The target is a FeoA family protein from Planctomycetaceae, one of a group of small proteins associated with bacterial ferrous iron uptake. The site spans a strand, a short helix and neighboring loops, where acidic and hydrophobic side chains sit close together.

Target sequence: MNASLNDLRPGESAVITEIEGTDAISVRLMELGLFEGETIAMRGAAPLGDPREFLIGGTRVSLRRNESARVQIRRDA

The starting binder is an antibody Fv: VH: QVQLQESGPGLVKPSETLSLTCAVSGHSISSRYYWGWIRQPPGRGLEWIGSINHSGSTYTNPSLKSRATISVDTSKNQFSLKLNSVTAADTAVYYCARDKRSLRLIDYWGQGTLVTVSS VL: DIQLTQSPSFLSASVGDRVTIICRASQGSSLLSAWYQQKPGKAPKLLIYAVSRLHSGVPSRFSGSGSGTEFTLTISSLQPEDFATYYCQQFYNDLFTFGQGTKVEIK

Predicted structure:
């Protein structure tokens, strides 16, 4: 089932299957270590729901919804 | 396994149209990938020609955009290249390939087919 | 429009040598780079993508690095099967560009 990183709830983790786009946002995501095959976990969100904090490879990254929407995932289920 | 196989005439006359087809097996062309053409003149380097996805969205090397047309036939799981007005400079091995542009790479390549433009 | 220049164009080395091939792009980022190996009569084969990530099945003696618009392929201990031509590749503005190639011969 295709899902985006925006669908991941706090405490859940998933495997990245694709980073959408070839623009500056997608380059930045790759610079932060987001690649196909990496496991990413949702940590939490700011009070208004944005930005959201994730854990990838032991590193904490903060993404806005328009950034995390680019990240396709495969969830455990 | 994903496999790609080029087909088409190996000899084309100057000023005519080079026409190649790539048959894709082991994977659906209607996937999230692009499907591309790359050529290599004998003894020379690689030149990306262009790529297309299942919906017909294309990217083409600006140096060839006026002459190159890439098309897709999802019902046959195939995509094609037409290159108009060829000259001897278009003599090359032509490869079809899977364009995984989400990772900025090309991971599956056909065996290549030599197309000679006779002078 | 990217210009992508490899150096050297030709390299002769002995088995066991450390080999380094350099690619310089006129624009773009080394992060958006890849390396391919091509043996005579065969299609290119992906080795490295995203500057330093090994493609599945590629031996660990191959490594990549880069900074700015310069990126490198290193073979830590050259093997007889590494006799091939190596191409760098950049992706910029939705276009793929390849270097002119580096032919590596075993002494």
């Amino acid at each position: 089932m295709n899902a985006s990183l925006n669908d991941l709830r706090p405490g859940e983790s998933a495997v990245i299957t694709e980073i959408e786009g070839t623009d500056a946002i997608s380059v930045r995501l790759m610079e932060l270590g987001l690649f196909e095959g990496e496991t990413i976990a949702m940590r939490g969100a700011a009070p208004l729901g944005d930005p959201r904090e994730f854990l990838i490879g032991g590193t904490r990254v903060s993404l806005r919804r328009n950034e995390s929407a680019r990240v396709q995932i495969r969830r455990d289920a | 396994q994903v496999q790609l196989q080029e087909s088409g005439p190996g000899l084309v006359k100057p000023s005519e149209t080079l026409s190649l087809t790539c048959a894709v097996s082991g994977h659906s062309i209607s996937s999230r990938y692009y499907w591309g053409w790359i050529r290599q003149p004998p003894g020379r380097g690689l030149e990306w020609i262009g790529s297309i996805n299942h919906s017909g969205s294309t990217y083409t090397n600006p140096s060839l955009k006026s002459r190159a047309t890439i098309s897709v036939d999802t019902s046959k799981n195939q995509f094609s290249l037409k290159l108009n007005s060829v000259t001897a400079a278009d003599t090359a091995v032509y490869y079809c390939a899977r364009d995984k542009r989400s990772l900025r790479l090309i991971d599956y390549w056909g065996q290549g087919t030599l197309v000679t433009v006779s002078s | 429009d990217i210009q992508l220049t490899q150096s050297p164009s030709f390299l002769s080395a002995s088995v066991g040598d450390r080999v380094t091939i350099i690619c310089r792009a006129s624009q773009g980022s080394s992060l958006l780079s890849a390396w391919y190996q091509q043996k005579p009569g065969k299609a290119p084969k992906l080795l490295i993508y995203a500057v330093s990530r090994l493609h599945s099945g590629v031996p660990s003696r191959f490594s990549g690095s880069g900074s700015g618009t310069e990126f490198t392929l290193t073979i830590s201990s050259l093997q007889p099967e590494d006799f091939a031509t190596y191409y760098c590749q950049q992706f910029y503005n939705d276009l793929f560009t390849f270097g002119q190639g580096t032919k590596v011969e075993i002494k």

Numbering runs sequentially along each chain, and residues named without a heavy-chain or light-chain label belong to the target. Every structure and outcome here is computed, and no affinity has been measured.

The first variant pairs heavy-chain R104P with light-chain F91Y. The arginine hydrogen-bonds to Ser26 and the Gly21 backbone and lies against Thr22 and Met30, while the phenylalanine touches Thr22. Relative to the starting design, the pair is predicted to weaken the association. No reliable binding pose emerges. Proline may distort the CDR-H3 loop, but either substitution could be responsible.

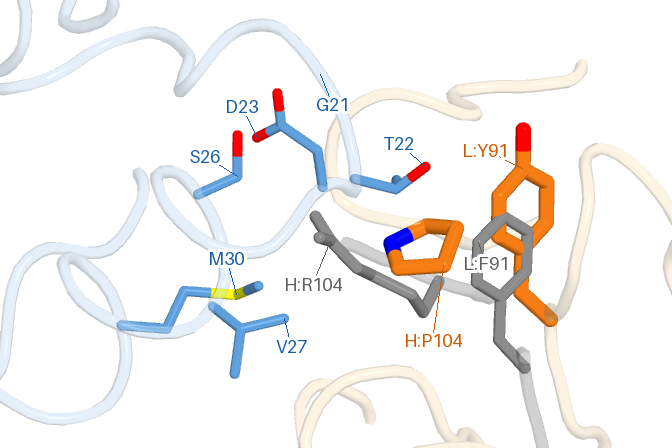
Heavy-chain R104P and light-chain F91Y near Thr22, Ser26 and Met30, with old side chains gray, new ones orange and target residues blue. Only one of the repeated predictions is pictured each time, with dashes for its possible hydrogen bonds; only those that persist from model to model count as bonds in the text.

Light-chain S33I/D94Y replaces a serine with no consistent target contact and an aspartate that hydrogen-bonds to Thr22. The predicted outcome for target engagement is a loss. The model cannot place this variant with confidence, so there are no new contacts to explain the result.

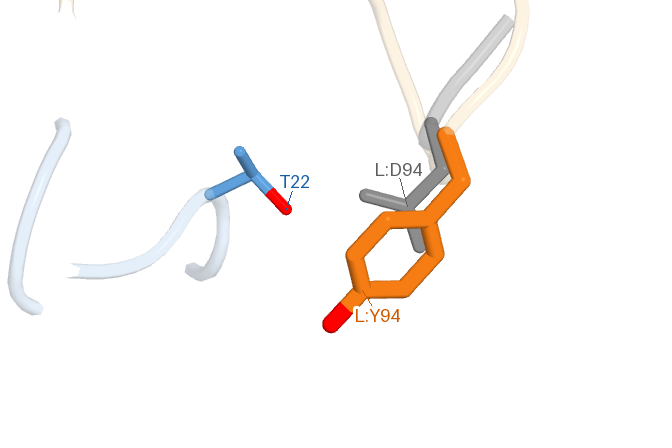
Light-chain D94Y beside Thr22, with the variant overlaid on the earlier design's pose.

Heavy-chain L103W enlarges a CDR-H3 leucine that only grazes Met30, Phe35 and Glu36. The prediction is favorable, and this becomes the running best. Tryptophan presses against those residues and reaches Ile16, Glu18, Ile19 and Leu34. Its broad ring probably fills a largely hydrophobic patch that leucine leaves open, outweighing polar contacts lost elsewhere.

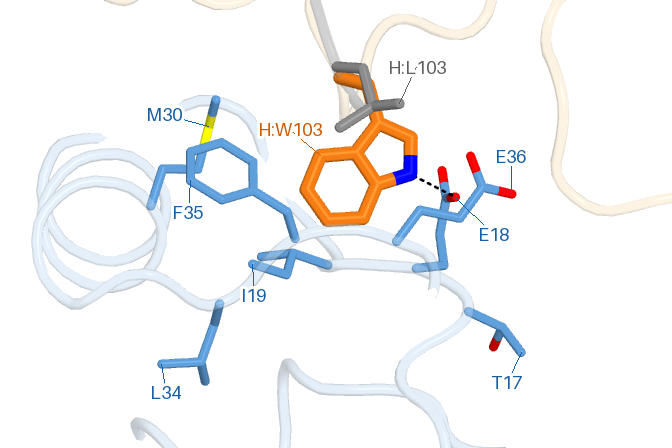
Heavy-chain L103W among Glu18, Ile19, Met30, Phe35 and Glu36.

Heavy-chain R104H alters the arginine that now contacts Thr22 and Met30 and hydrogen-bonds to Ser26. Relative to the running best, it weakens the modelled association. The pose becomes uncertain. Histidine may be too short to mimic arginine and too polar to compensate through packing.

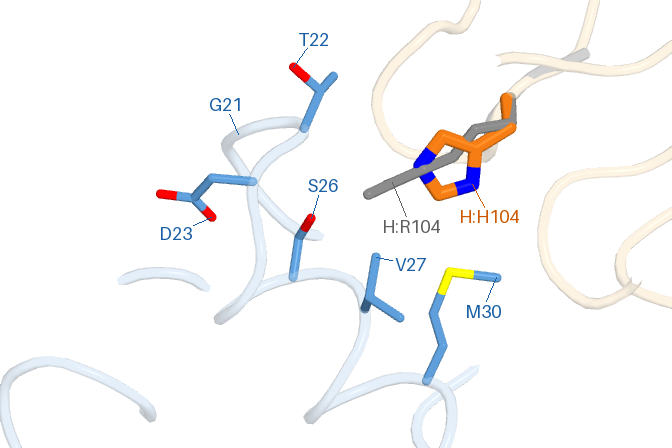
Heavy-chain R104H near Thr22, Ser26, Val27 and Met30.

Heavy-chain W103L/R104F exchanges that same arginine along with the tryptophan spanning Ile19, Met30 and Phe35. The computed outcome is a loss. Phenylalanine keeps the Thr22 and Met30 contacts without the Ser26 hydrogen bond, while leucine again only skims the surface. Giving up tryptophan is a likely cost, which leaves phenylalanine's own effect unclear.

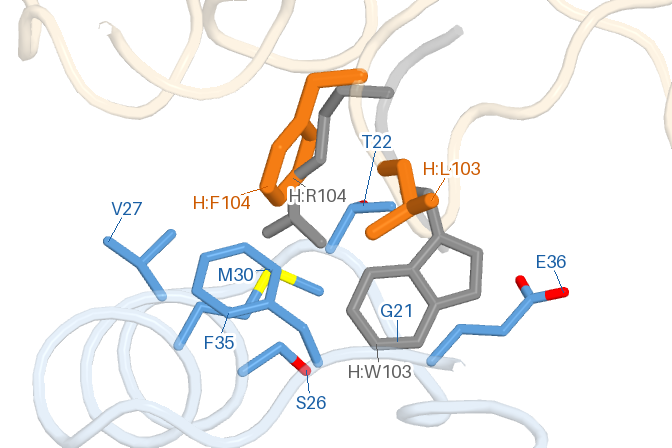
Heavy-chain W103L/R104F with Thr22, Met30, Phe35 and Glu36.

Next, heavy-chain S102N changes a serine that hydrogen-bonds to Glu18, and light-chain S33I changes one with no stable contact. The pair is predicted to be favorable, and both substitutions carry forward. Asparagine keeps the Glu18 bond, rests against that residue and adds a hydrogen bond to the Ile19 backbone. Isoleucine makes no lasting contact, so the longer amide is the likelier contributor, though it is not tested alone.

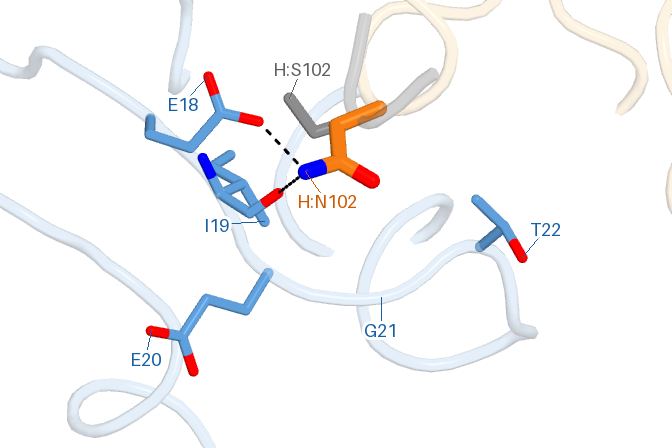
Heavy-chain S102N beside Glu18 and Ile19.

Light-chain R53W replaces a CDR-L2 arginine that lies against Phe35 and forms a salt bridge with Glu38. Relative to the running best, the predicted association is much weaker. Tryptophan still meets Phe35 but has no charge to offer Glu38, suggesting that packing cannot replace the ion pair here.

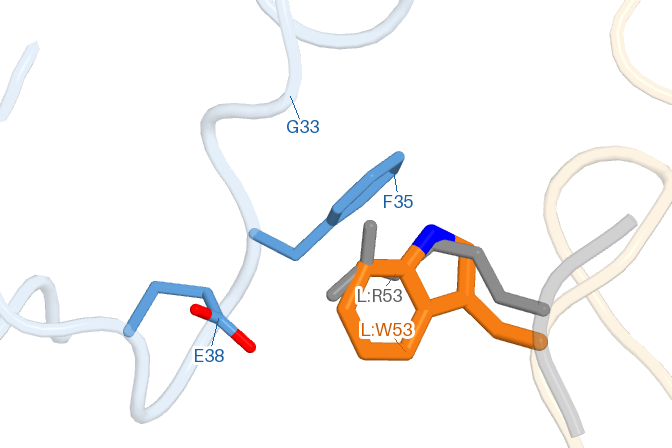
Light-chain R53W with Gly33, Phe35 and Glu38.

Heavy-chain R104F now comes alone, at an arginine that touches Thr22 and Met30 and hydrogen-bonds to Ser26 and the Asp23 backbone. The modelled outcome is an improvement, giving a new running best. Phenylalanine forfeits the hydrogen bonds but covers Val27 as well as Thr22 and Met30. A nonpolar ring seems to suit this helix face, a benefit the earlier pairing with leucine may have masked.

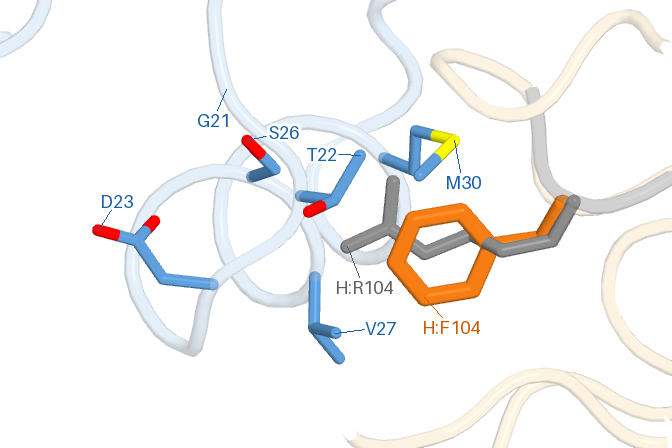
Heavy-chain R104F near Thr22, Ser26, Val27 and Met30.

Heavy-chain S30R changes a CDR-H1 serine with no persistent target contact. It has essentially no predicted effect and is not kept. The arginine finds no partner either, so its charge is presumably too distant to matter.

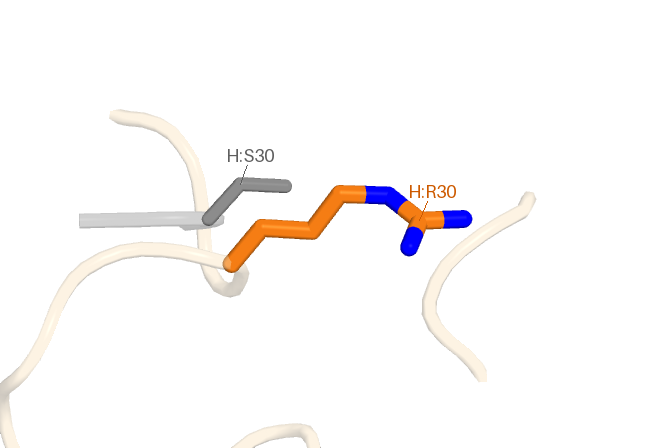
Heavy-chain S30R, with no target residue close enough to draw.

Another variant combines heavy-chain R32K/F104R with light-chain A50F/R53L. Heavy-chain Arg32 bonds to the Thr17 backbone and pairs with Glu18 and Glu36, and heavy-chain Phe104 covers the helix. Light-chain Ala50 and light-chain Arg53 touch Phe35, the latter also pairing with Glu38. Relative to the running best, the computed association weakens sharply.

The pose shifts. Lysine retains only the Glu36 salt bridge, the restored arginine misses Val27, and leucine loses hold of the target. The new phenylalanine reaches Met30 and Phe35, but this apparently cannot offset the losses, which include the salt bridge from heavy-chain Lys100 to Glu36.

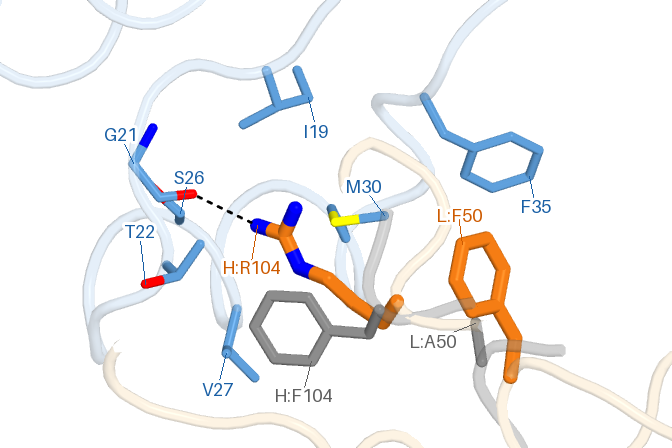
Heavy-chain F104R and light-chain A50F near Thr22, Val27, Met30 and Phe35.

Heavy-chain N102T/W103Y/F104Y with light-chain R53F changes the CDR-H3 stretch that contacts Glu18, Ile19 and the helix, plus the partner of Glu38. The predicted outcome is a large loss. No dependable pose results, and with so much altered, no single substitution can be blamed.

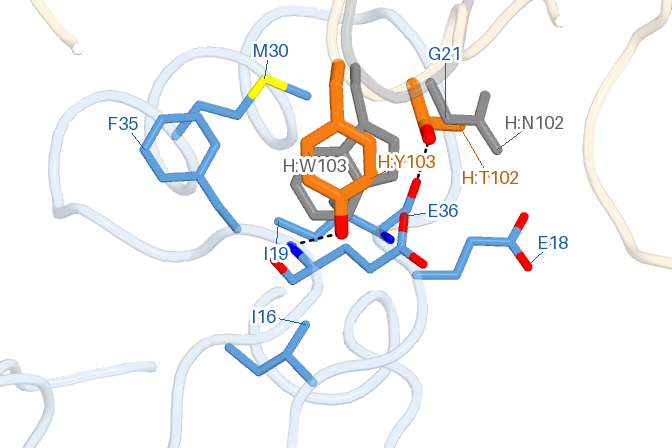
Heavy-chain N102T/W103Y near Glu18, Ile19, Met30 and Phe35.

Heavy-chain R32I/Y33H/N102D comes with light-chain Y49R. The arginine binds Thr17, Glu18 and Glu36, and the asparagine binds Glu18 and Ile19. The heavy-chain tyrosine brushes Glu36, while the light-chain one rests on Phe35. The prediction is strongly unfavorable. Isoleucine keeps only packing against Glu18, and histidine and the new arginine hardly reach the target. Aspartate puts a negative charge beside Glu18, so repulsion plausibly contributes.

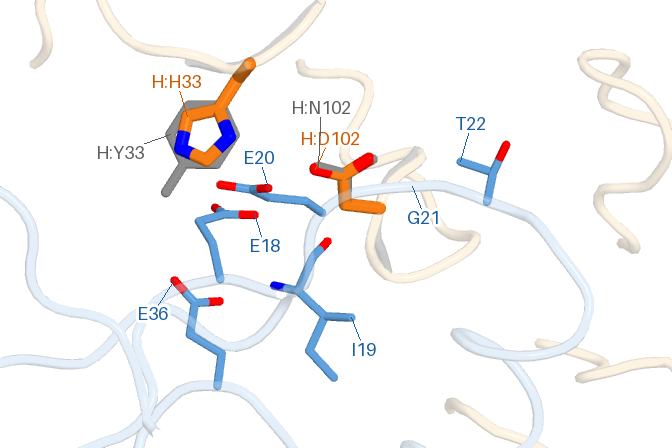
Heavy-chain Y33H/N102D near Glu18, Ile19 and Glu36.

Heavy-chain N102S/W103L/F104R restores the original CDR-H3, replacing the residues that contact Glu18, Ile19, Phe35 and the helix. It is joined by light-chain Y92G, at a tyrosine with no regular contact. Relative to the running best, the modelled association is far weaker. Arginine recovers its hydrogen bonds, but serine and leucine make only glancing contact, consistent with a need for close packing by this loop.

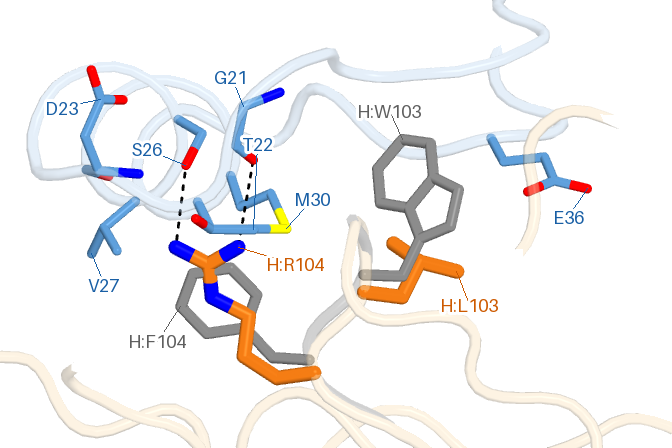
Heavy-chain W103L/F104R with Thr22, Ser26, Met30 and Glu36.

Heavy-chain N102I with light-chain R53Y changes the asparagine bonded to Glu18 and Ile19 and the arginine contacting Phe35 and Glu38. The computed outcome is a large loss. The pose cannot be trusted, but the chemistry suggests a cause: isoleucine's side chain cannot hydrogen-bond, and tyrosine cannot form the salt bridge.

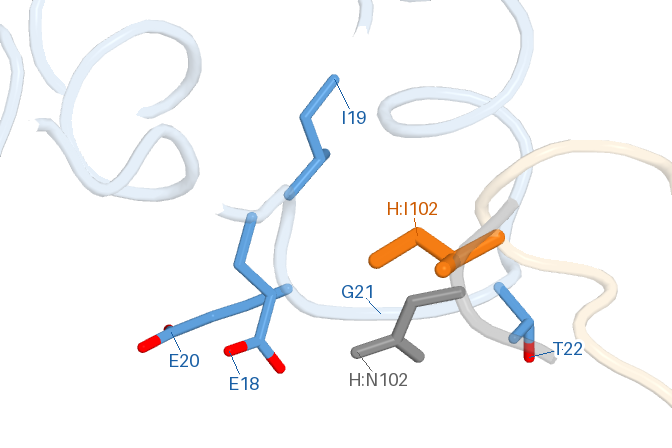
Heavy-chain N102I beside Glu18 and Ile19.

Light-chain S30L/L31I/Y49M/V51N replaces a serine that skims Val27 and Glu31, a framework tyrosine lying on Phe35, and a leucine and valine without steady contacts. The prediction is favorable, and the whole set enters the running best. The new leucine settles against Ala24 and Val27, methionine maintains the Phe35 contact, and isoleucine and asparagine have no stable partner. Light-chain Asp94 loses its hydrogen bond to Thr22. Broader hydrophobic coverage of the helix may explain the gain, though no substitution is isolated.

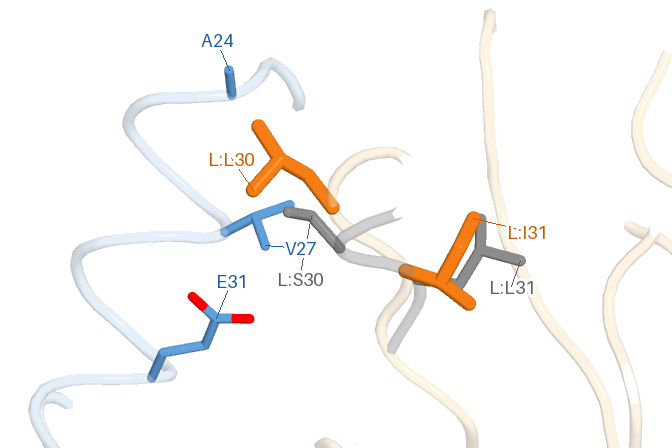
Light-chain S30L/L31I near Ala24, Val27 and Glu31.

Heavy-chain R32S shortens an arginine that by now only leans on Glu18. Relative to the running best, the predicted association is about the same, and the arginine stays. Serine makes no sustained contact, suggesting that this packing contributes little.

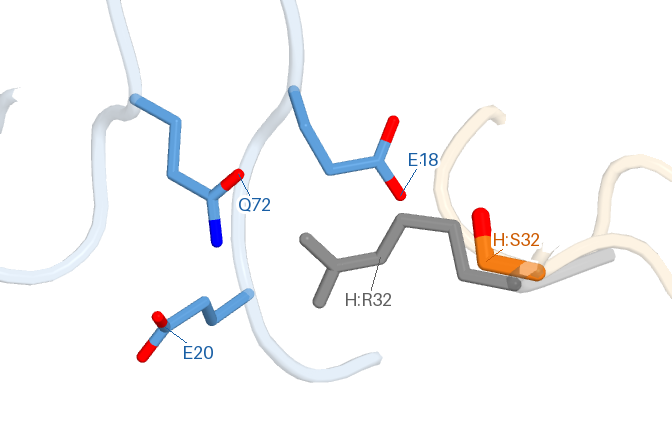
Heavy-chain R32S near Glu18, Glu20 and Gln72.

The best design overall carries heavy-chain S102N/L103W/R104F and light-chain S30L/L31I/S33I/Y49M/V51N. It has a confidently modelled interface and is predicted to engage the target far better than the starting design.

Its sequence is: VH: QVQLQESGPGLVKPSETLSLTCAVSGHSISSRYYWGWIRQPPGRGLEWIGSINHSGSTYTNPSLKSRATISVDTSKNQFSLKLNSVTAADTAVYYCARDKRNWFLIDYWGQGTLVTVSS VL: DIQLTQSPSFLSASVGDRVTIICRASQGSLILIAWYQQKPGKAPKLLIMANSRLHSGVPSRFSGSGSGTEFTLTISSLQPEDFATYYCQQFYNDLFTFGQGTKVEIK

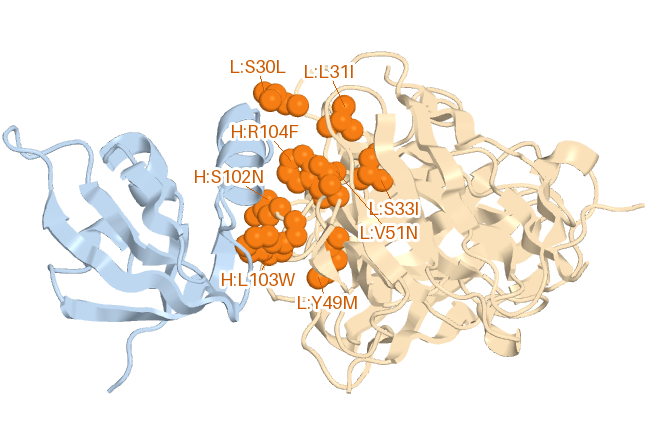
The final complex, with the target pale blue, the binder pale orange and side chains that differ from the start as orange spheres.

The predictions favor a binder with an aromatic center and well-placed polar partners around it. Heavy-chain Trp103 supplies a large ring over Ile19, Met30 and Phe35, and heavy-chain Phe104 covers Thr22, Val27 and Met30. These have the clearest support, since each helps as a lone substitution. Nonpolar side chains extend the coverage, with light-chain Leu30 and light-chain Leu32 on the helix, light-chain Phe91 on Thr22, and light-chain Met49 and light-chain Ala50 on Phe35.

Around that center, the models favor a neutral hydrogen-bonding side chain, heavy-chain Asn102, for Glu18 and the Ile19 backbone. They also favor positive charge at light-chain Arg53, facing Glu38, and retain heavy-chain Lys100 opposite Glu36. Every variant that replaces light-chain Arg53 fares far worse, whereas adding charge at heavy-chain position 30 or removing it from heavy-chain position 32 in the best design changes little.

The predictions argue against breaking the Glu38 salt bridge, shrinking heavy-chain Trp103 or putting histidine at heavy-chain position 104. More tentatively, because they appear only in combinations, proline at that position and an acidic side chain beside Glu18 are also best avoided.